Shaping a nanobody against a DUF6894 protein

A glutamate projects from a helix of the DUF6894 domain-containing protein of Methylobacterium soli, placing a negative charge beside a patch of hydrophobic side chains. This site is the target for a nanobody of 122 residues. Every structure and outcome here is a computational prediction, not a laboratory measurement. Residues are numbered sequentially along each chain, without an antibody numbering scheme.

Target sequence: MPRYTFTVVFGTEAVEQPFVRSLGDADAAWQAARVMIRELMTATADARLISAAMIVTDAAGEIVFELPFAEVMT

Starting nanobody: DVQLVESGGGSVQAGGSLRLSCAASGRTEDIFKTAWFRQAPGKEREFVVAIVPMIGSISYADSVKGRFTISVDNAKDTVYLQMNSLKPEDTAVYYCAAELVQLDPDDERHYWGLGTQVTVSS

The two are predicted to dock like this:
Amino acid sequence: MPRYTFTVVFGTEAVEQPFVRSLGDADAAWQAARVMIRELMTATADARLISAAMIVTDAAGEIVFELPFAEVMT
Amino acid sequence: DVQLVESGGGSVQAGGSLRLSCAASGRTEDIFKTAWFRQAPGKEREFVVAIVPMIGSISYADSVKGRFTISVDNAKDTVYLQMNSLKPEDTAVYYCAAELVQLDPDDERHYWGLGTQVTVSS
Repeated sequence: MPRYTFTVVFGTEAVEQPFVRSLGDADAAWQAARVMIRELMTATADARLISAAMIVTDAAGEIVFELPFAEVMT
Repeated sequence: DVQLVESGGGSVQAGGSLRLSCAASGRTEDIFKTAWFRQAPGKEREFVVAIVPMIGSISYADSVKGRFTISVDNAKDTVYLQMNSLKPEDTAVYYCAAELVQLDPDDERHYWGLGTQVTVSS
């Protein structure tokens, strides 16, 4: 199964602790990203998350998609 | 599945320090949040600290802020709790807990260790 790396960025600064999962395809990665964003928003009251985004890269390091937290929230 | 094994507990005098370890094995790559809880005899389990590494979030209970520090060693799949300025009120069994990302709603999401005893003498 392809590996995907999920990285949270605040503006231009990436958090150094990415989450890595092997998933069936990019659509599965997109659904997983939505779940992770919701769980992060529930797990903390960090105001920075409103302007955060999740960048998902494949095993080659290529960006598959970028998903702003605000799009999942609203 | 995930297994969590706590270590580093023991007896110390008030004002002393201990460092607890929580070693994880199994599906450790799915761990989303790690936390420490404690339970003193006759009391309900109490939240101590949690870390969500993906966003760099650490939350301490008010009773331990400034005295306790959580850290992570990803190479060893181990989370540490440094406990300084210990008080008799910190006496408890300390439990490590992990929360996995729940992509499948049927998957078990929460895992607990068996605990390690910390005793602080006056």

That glutamate is the target's E39, which forms a salt bridge with binder R109 in CDR3. In CDR2, binder M54 and I55 lie against the hydrophobic patch, while D30 in CDR1 pairs with target R21. Each mutant is made from, and compared with, the current lead, which is initially the starting nanobody.

Binding with F to L at position 32, in CDR1, is predicted to improve. The phenylalanine rests on target M36, E39 and L40, whereas the leucine keeps E39 and L40 and leaves M36. Lost contact alone does not explain a gain, but the smaller side chain may fit this helix more comfortably. The mutant becomes the current lead.

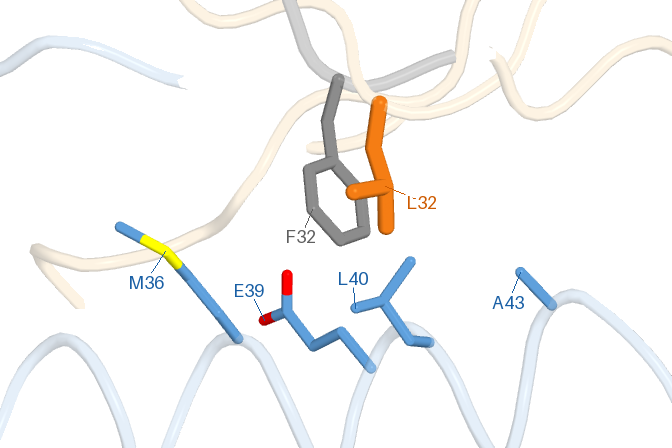
F to L at binder position 32 near target M36, E39 and L40, with the old side chain gray, the new one orange and target residues blue. Dashes in these pictures mark polar contacts in a single prediction; the description keeps to bonds found in a majority of the models.

The binder with G at position 55 in place of I is predicted to underperform the current lead badly. This CDR2 isoleucine nestles among target V8, F10, L40, T44 and L49. With glycine, no reliable bound arrangement emerges, which suggests that the side chain anchors the loop. The isoleucine stays.

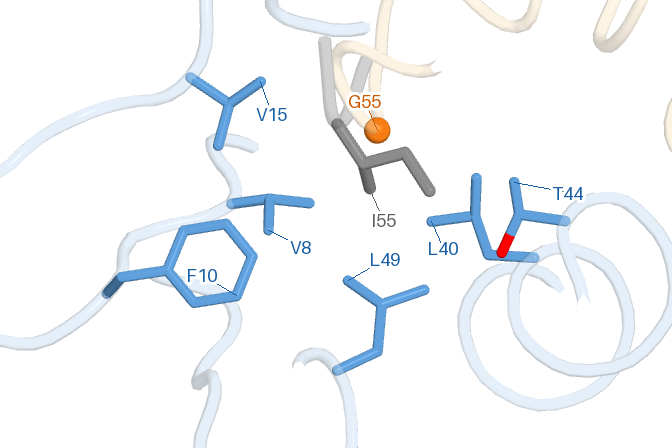
I to G at position 55, with target V8, F10, L40, T44 and L49.

The computed effect of I to T at position 55 is about neutral. Threonine gives up target F10 and T44 but still meets V8, L40 and L49, with a backbone hydrogen bond to R48. Nearby, binder K33 settles against target A43, and binder S57 moves its hydrogen bond from target T44 to D46. Threonine branches at the beta carbon as isoleucine does, so shape may make up for its polarity. The lead is unchanged.

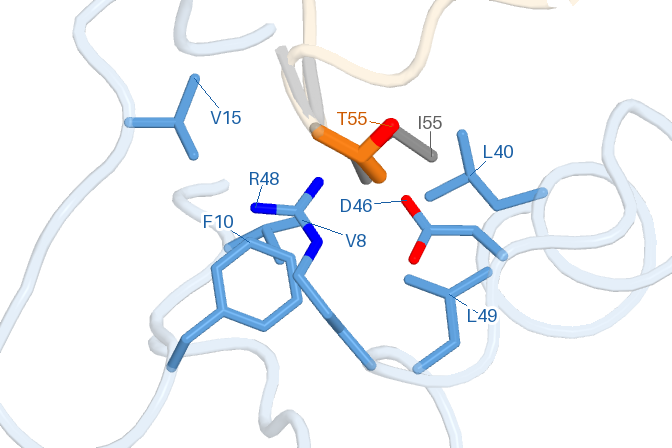
I to T at position 55, with target V8, L40, R48 and L49.

Carrying P to S at position 53, the binder is expected to bind worse than the current lead. Both residues lie against target Q17, but binder I55 loses its contact with target T44. The proline ring restricts the backbone and probably holds CDR2 in shape, so it is retained.

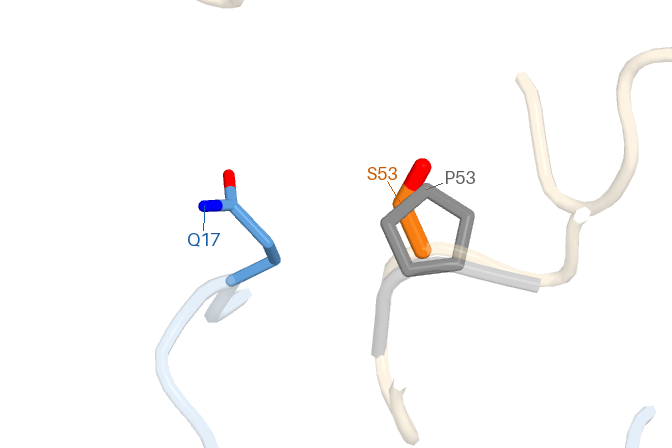
P to S at position 53, beside target Q17.

With L to R at position 103, in CDR3, predicted binding suffers. Leucine covers A32 and V35 on the target helix. Arginine abandons them and brings its positive charge close to target R21. Lost hydrophobic contact and repulsion probably both contribute, and the mutation is dropped.

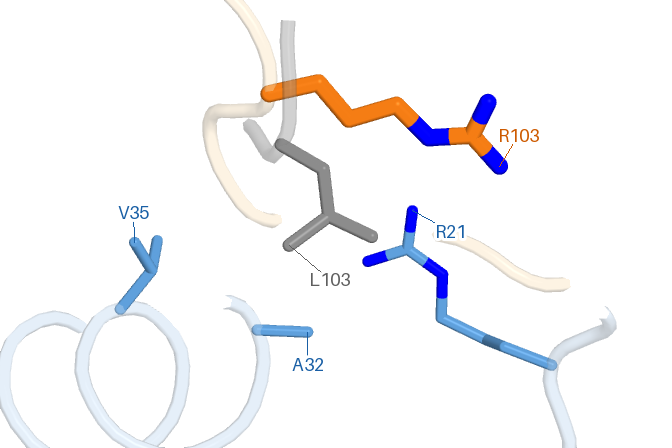
L to R at position 103, with target R21, A32 and V35.

Following S to A at position 57, in CDR2, the modelled complex is about equally stable. Serine hydrogen bonds to target T44, while alanine only grazes T44, D46 and R48. The bond seems to be worth little, perhaps because water can replace it. The lead keeps its serine.

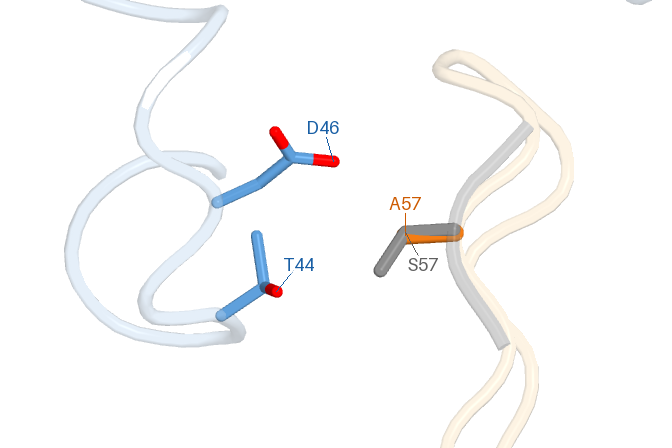
S to A at position 57, with target T44 and D46.

Binding with both E to Y at position 29 and P to T at position 53 is predicted to worsen. In CDR1, the glutamate only brushes target F19, and the tyrosine merely skims F19, V20 and R21. Threonine has little contact with target Q17, and binder I55 slips off target L40 and T44, although binder V52 gains target A43. This fits a shaping role for proline, but the two mutations cannot be separated. Neither is kept.

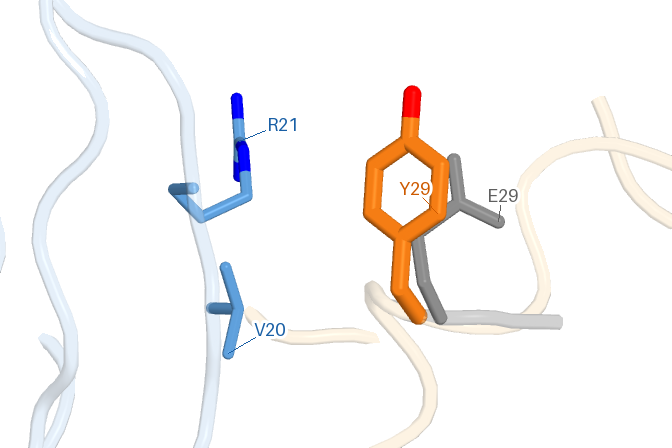
E to Y at position 29, with target V20 and R21.

The binder with K to Q at position 33 is predicted to roughly match the current lead. This CDR1 lysine hydrogen bonds to the backbone of target A43, which glutamine scarcely reaches. That bond also appears dispensable, and the lead stands.

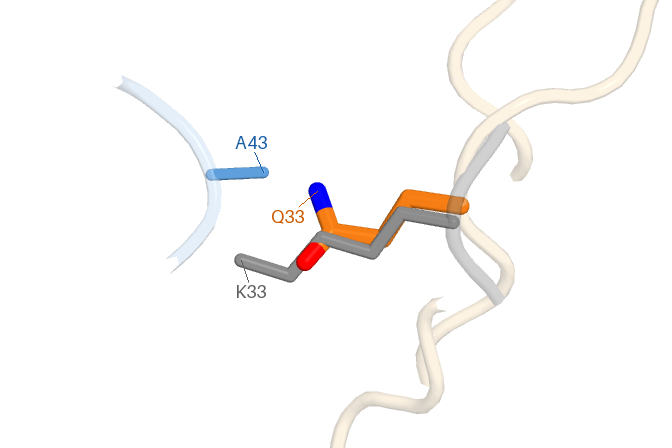
K to Q at position 33, beside target A43.

The predicted effect of I to W at position 55 is strongly negative. Tryptophan keeps target V8, F10 and L49, extends to R48 and D46, and hydrogen bonds to D46, but it loses L40 and T44. The rings are probably too bulky to sit where isoleucine does, and new contacts do not compensate. The mutant is discarded.

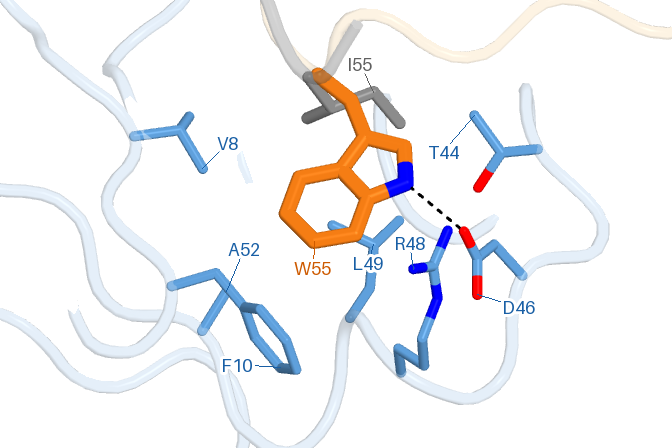
I to W at position 55, with target V8, F10, D46, R48 and L49.

Carrying V to L at position 101 and R to L at position 109, the binder is expected to bind much like the current lead. L101 extends the valine's contact with target F19 to M36 and E39. L109 forfeits the salt bridge with target E39, and binder E99 now lies near that like charge. A gain and a loss may cancel in CDR3, though neither is isolated. The pair is not adopted.

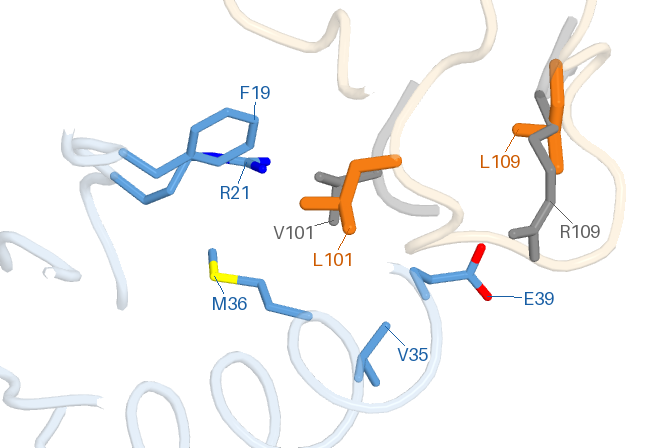
V to L at position 101 and R to L at position 109, with target F19, M36 and E39.

With D to N at position 106, computed binding is essentially unaffected. Neither side chain at this CDR3 position makes lasting contact with the target, so removing the charge plausibly matters little. The lead remains as it is.

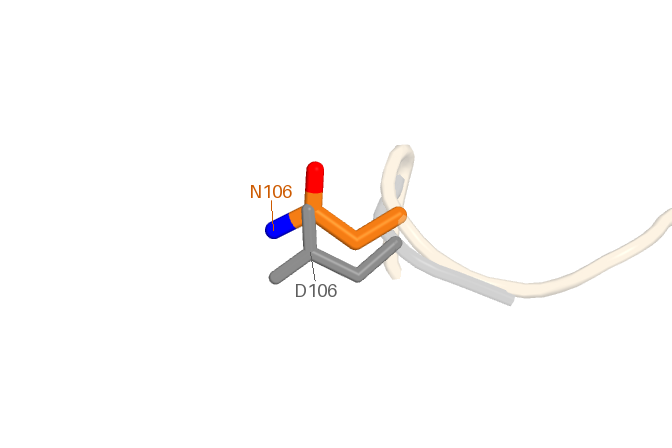
D to N at position 106, with no target residue close enough to be drawn.

Following V to A at position 101, the modelled complex is less stable. Alanine no longer reaches target F19, and neighboring binder Q102 loses its backbone hydrogen bond to target E39. A larger hydrophobic side chain seems to hold this stretch of CDR3 against the target. Valine stays.

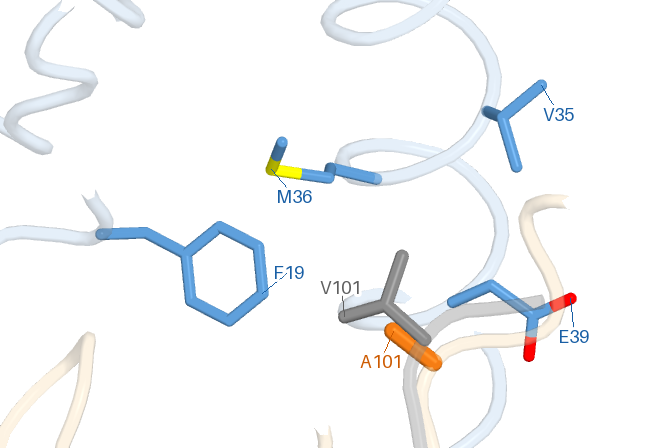
V to A at position 101, with target F19, M36 and E39.

Binding with G to A at position 56, in CDR2, is predicted to improve. Glycine hardly meets target V15, whereas the added methyl group rests against it and may also stiffen the loop. The gain comes despite binder R27 approaching the like charge of target R21. This mutant becomes the current lead.

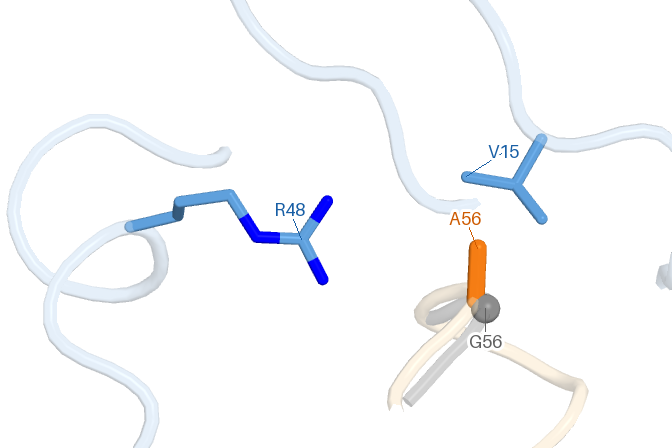
G to A at position 56, with target V15 and R48.

The binder with P to S at position 53 and R to N at position 109 is predicted to fall far short of the current lead. Serine still touches target Q17, but asparagine loses the salt bridge with target E39. The removal of binder R27 from the vicinity of target R21 brings no rescue. The drop exceeds that with serine alone on the earlier lead, hinting that the salt bridge contributes. Both mutations are dropped.

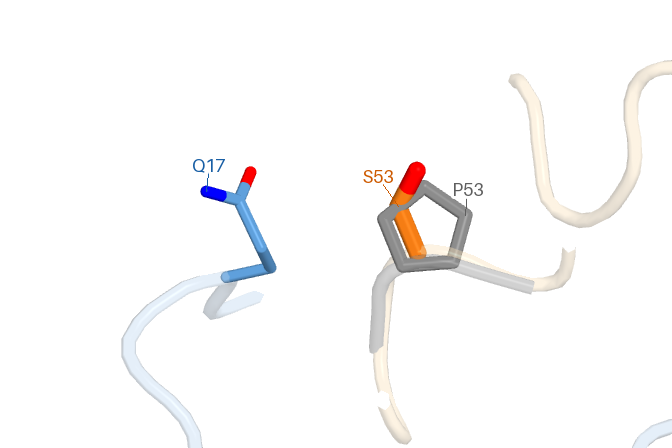
P to S at position 53, shown with target Q17.

The computed effect of P to N at position 53 together with I to P at position 55 is strongly negative. The lead touches target Q17 and the hydrophobic patch through these positions, but the mutant has no dependable placement. Moving the proline probably distorts CDR2, although either mutation could be responsible. Neither is carried forward.

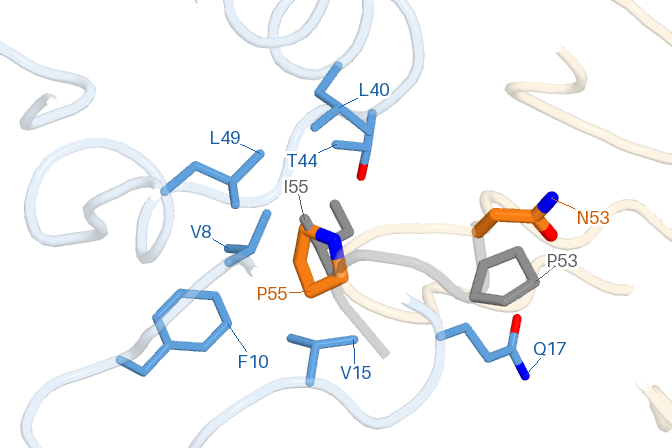
P to N at position 53 and I to P at position 55, with target V8, Q17, L40 and L49.

Carrying E to R at position 99 and V to L at position 101, the binder is expected to bind better than the current lead. E99 in CDR3 only skirts target A43. Arginine forms a salt bridge with target E39, hydrogen bonds to the side chain and backbone of T42, and lies along T42 and A43. L101 adds target E39 to the valine's contacts, now F19 and M36. Binder L32 also gains target F19, while binder R27 and L103 leave target R21. Complementary charge and fuller packing are plausible causes, but neither mutation is tested alone. Both enter the lead.

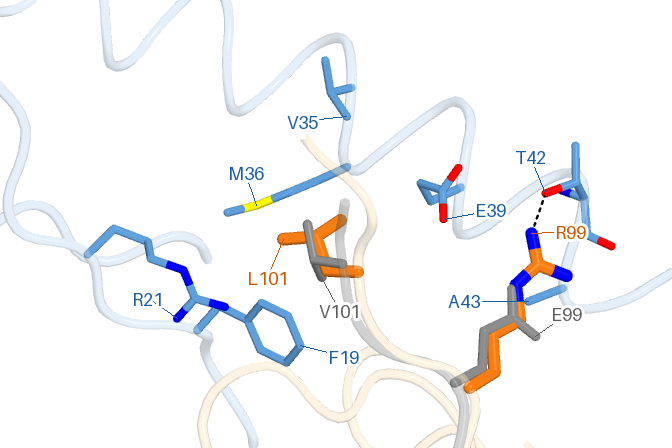
E to R at position 99 and V to L at position 101, with target F19, M36, E39, T42 and A43.

With I to V at position 55, predicted binding improves. Valine releases target F10 and T44 but keeps V8, L40, L49 and the backbone hydrogen bond to R48. Binder K33 and V52 close against target A43, and V52 also meets T44. A shorter branched side chain may let the loop settle closer, without threonine's polar hydroxyl. The mutation is kept.

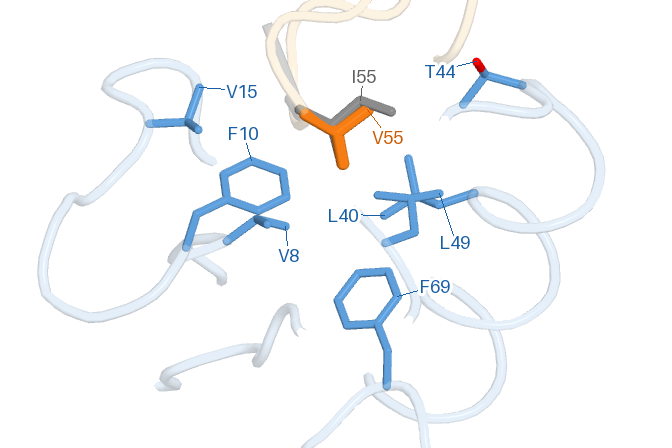
I to V at position 55, with target V8, F10, L40 and L49.

This mutant is the best design overall, combining L32, V55, A56, R99 and L101. Its interface is modelled with confidence, and it is predicted to bind far better than the starting nanobody.

Final nanobody: DVQLVESGGGSVQAGGSLRLSCAASGRTEDILKTAWFRQAPGKEREFVVAIVPMVASISYADSVKGRFTISVDNAKDTVYLQMNSLKPEDTAVYYCAARLLQLDPDDERHYWGLGTQVTVSS

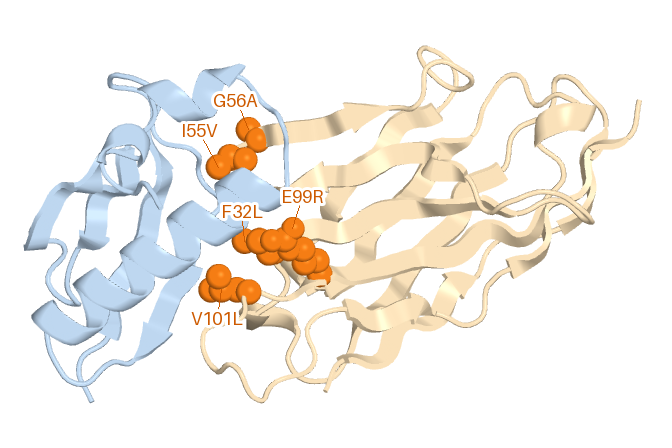
The final complex, with the target pale blue, the binder pale orange and side chains that differ from the start as orange spheres.

The predictions favor a compact, beta-branched side chain at binder position 55, preferably valine, against target V8, L40 and L49. It is supported by proline at binder position 53 and alanine at 56, the latter against target V15. Binder M54 also lies in this patch, though it is never varied. Along the target helix, the favored design has leucine at binder positions 32, 101 and 103, and arginines at 99 and 109 facing target E39, with the caveat that these arginines are only assessed in double mutants. The side-chain hydrogen bonds of binder K33 and S57 and the charge of D106 appear to matter little. The predictions argue against glycine or tryptophan at binder position 55, replacing the proline at 53, shrinking 101 to alanine, and placing a positive charge at 103, near target R21.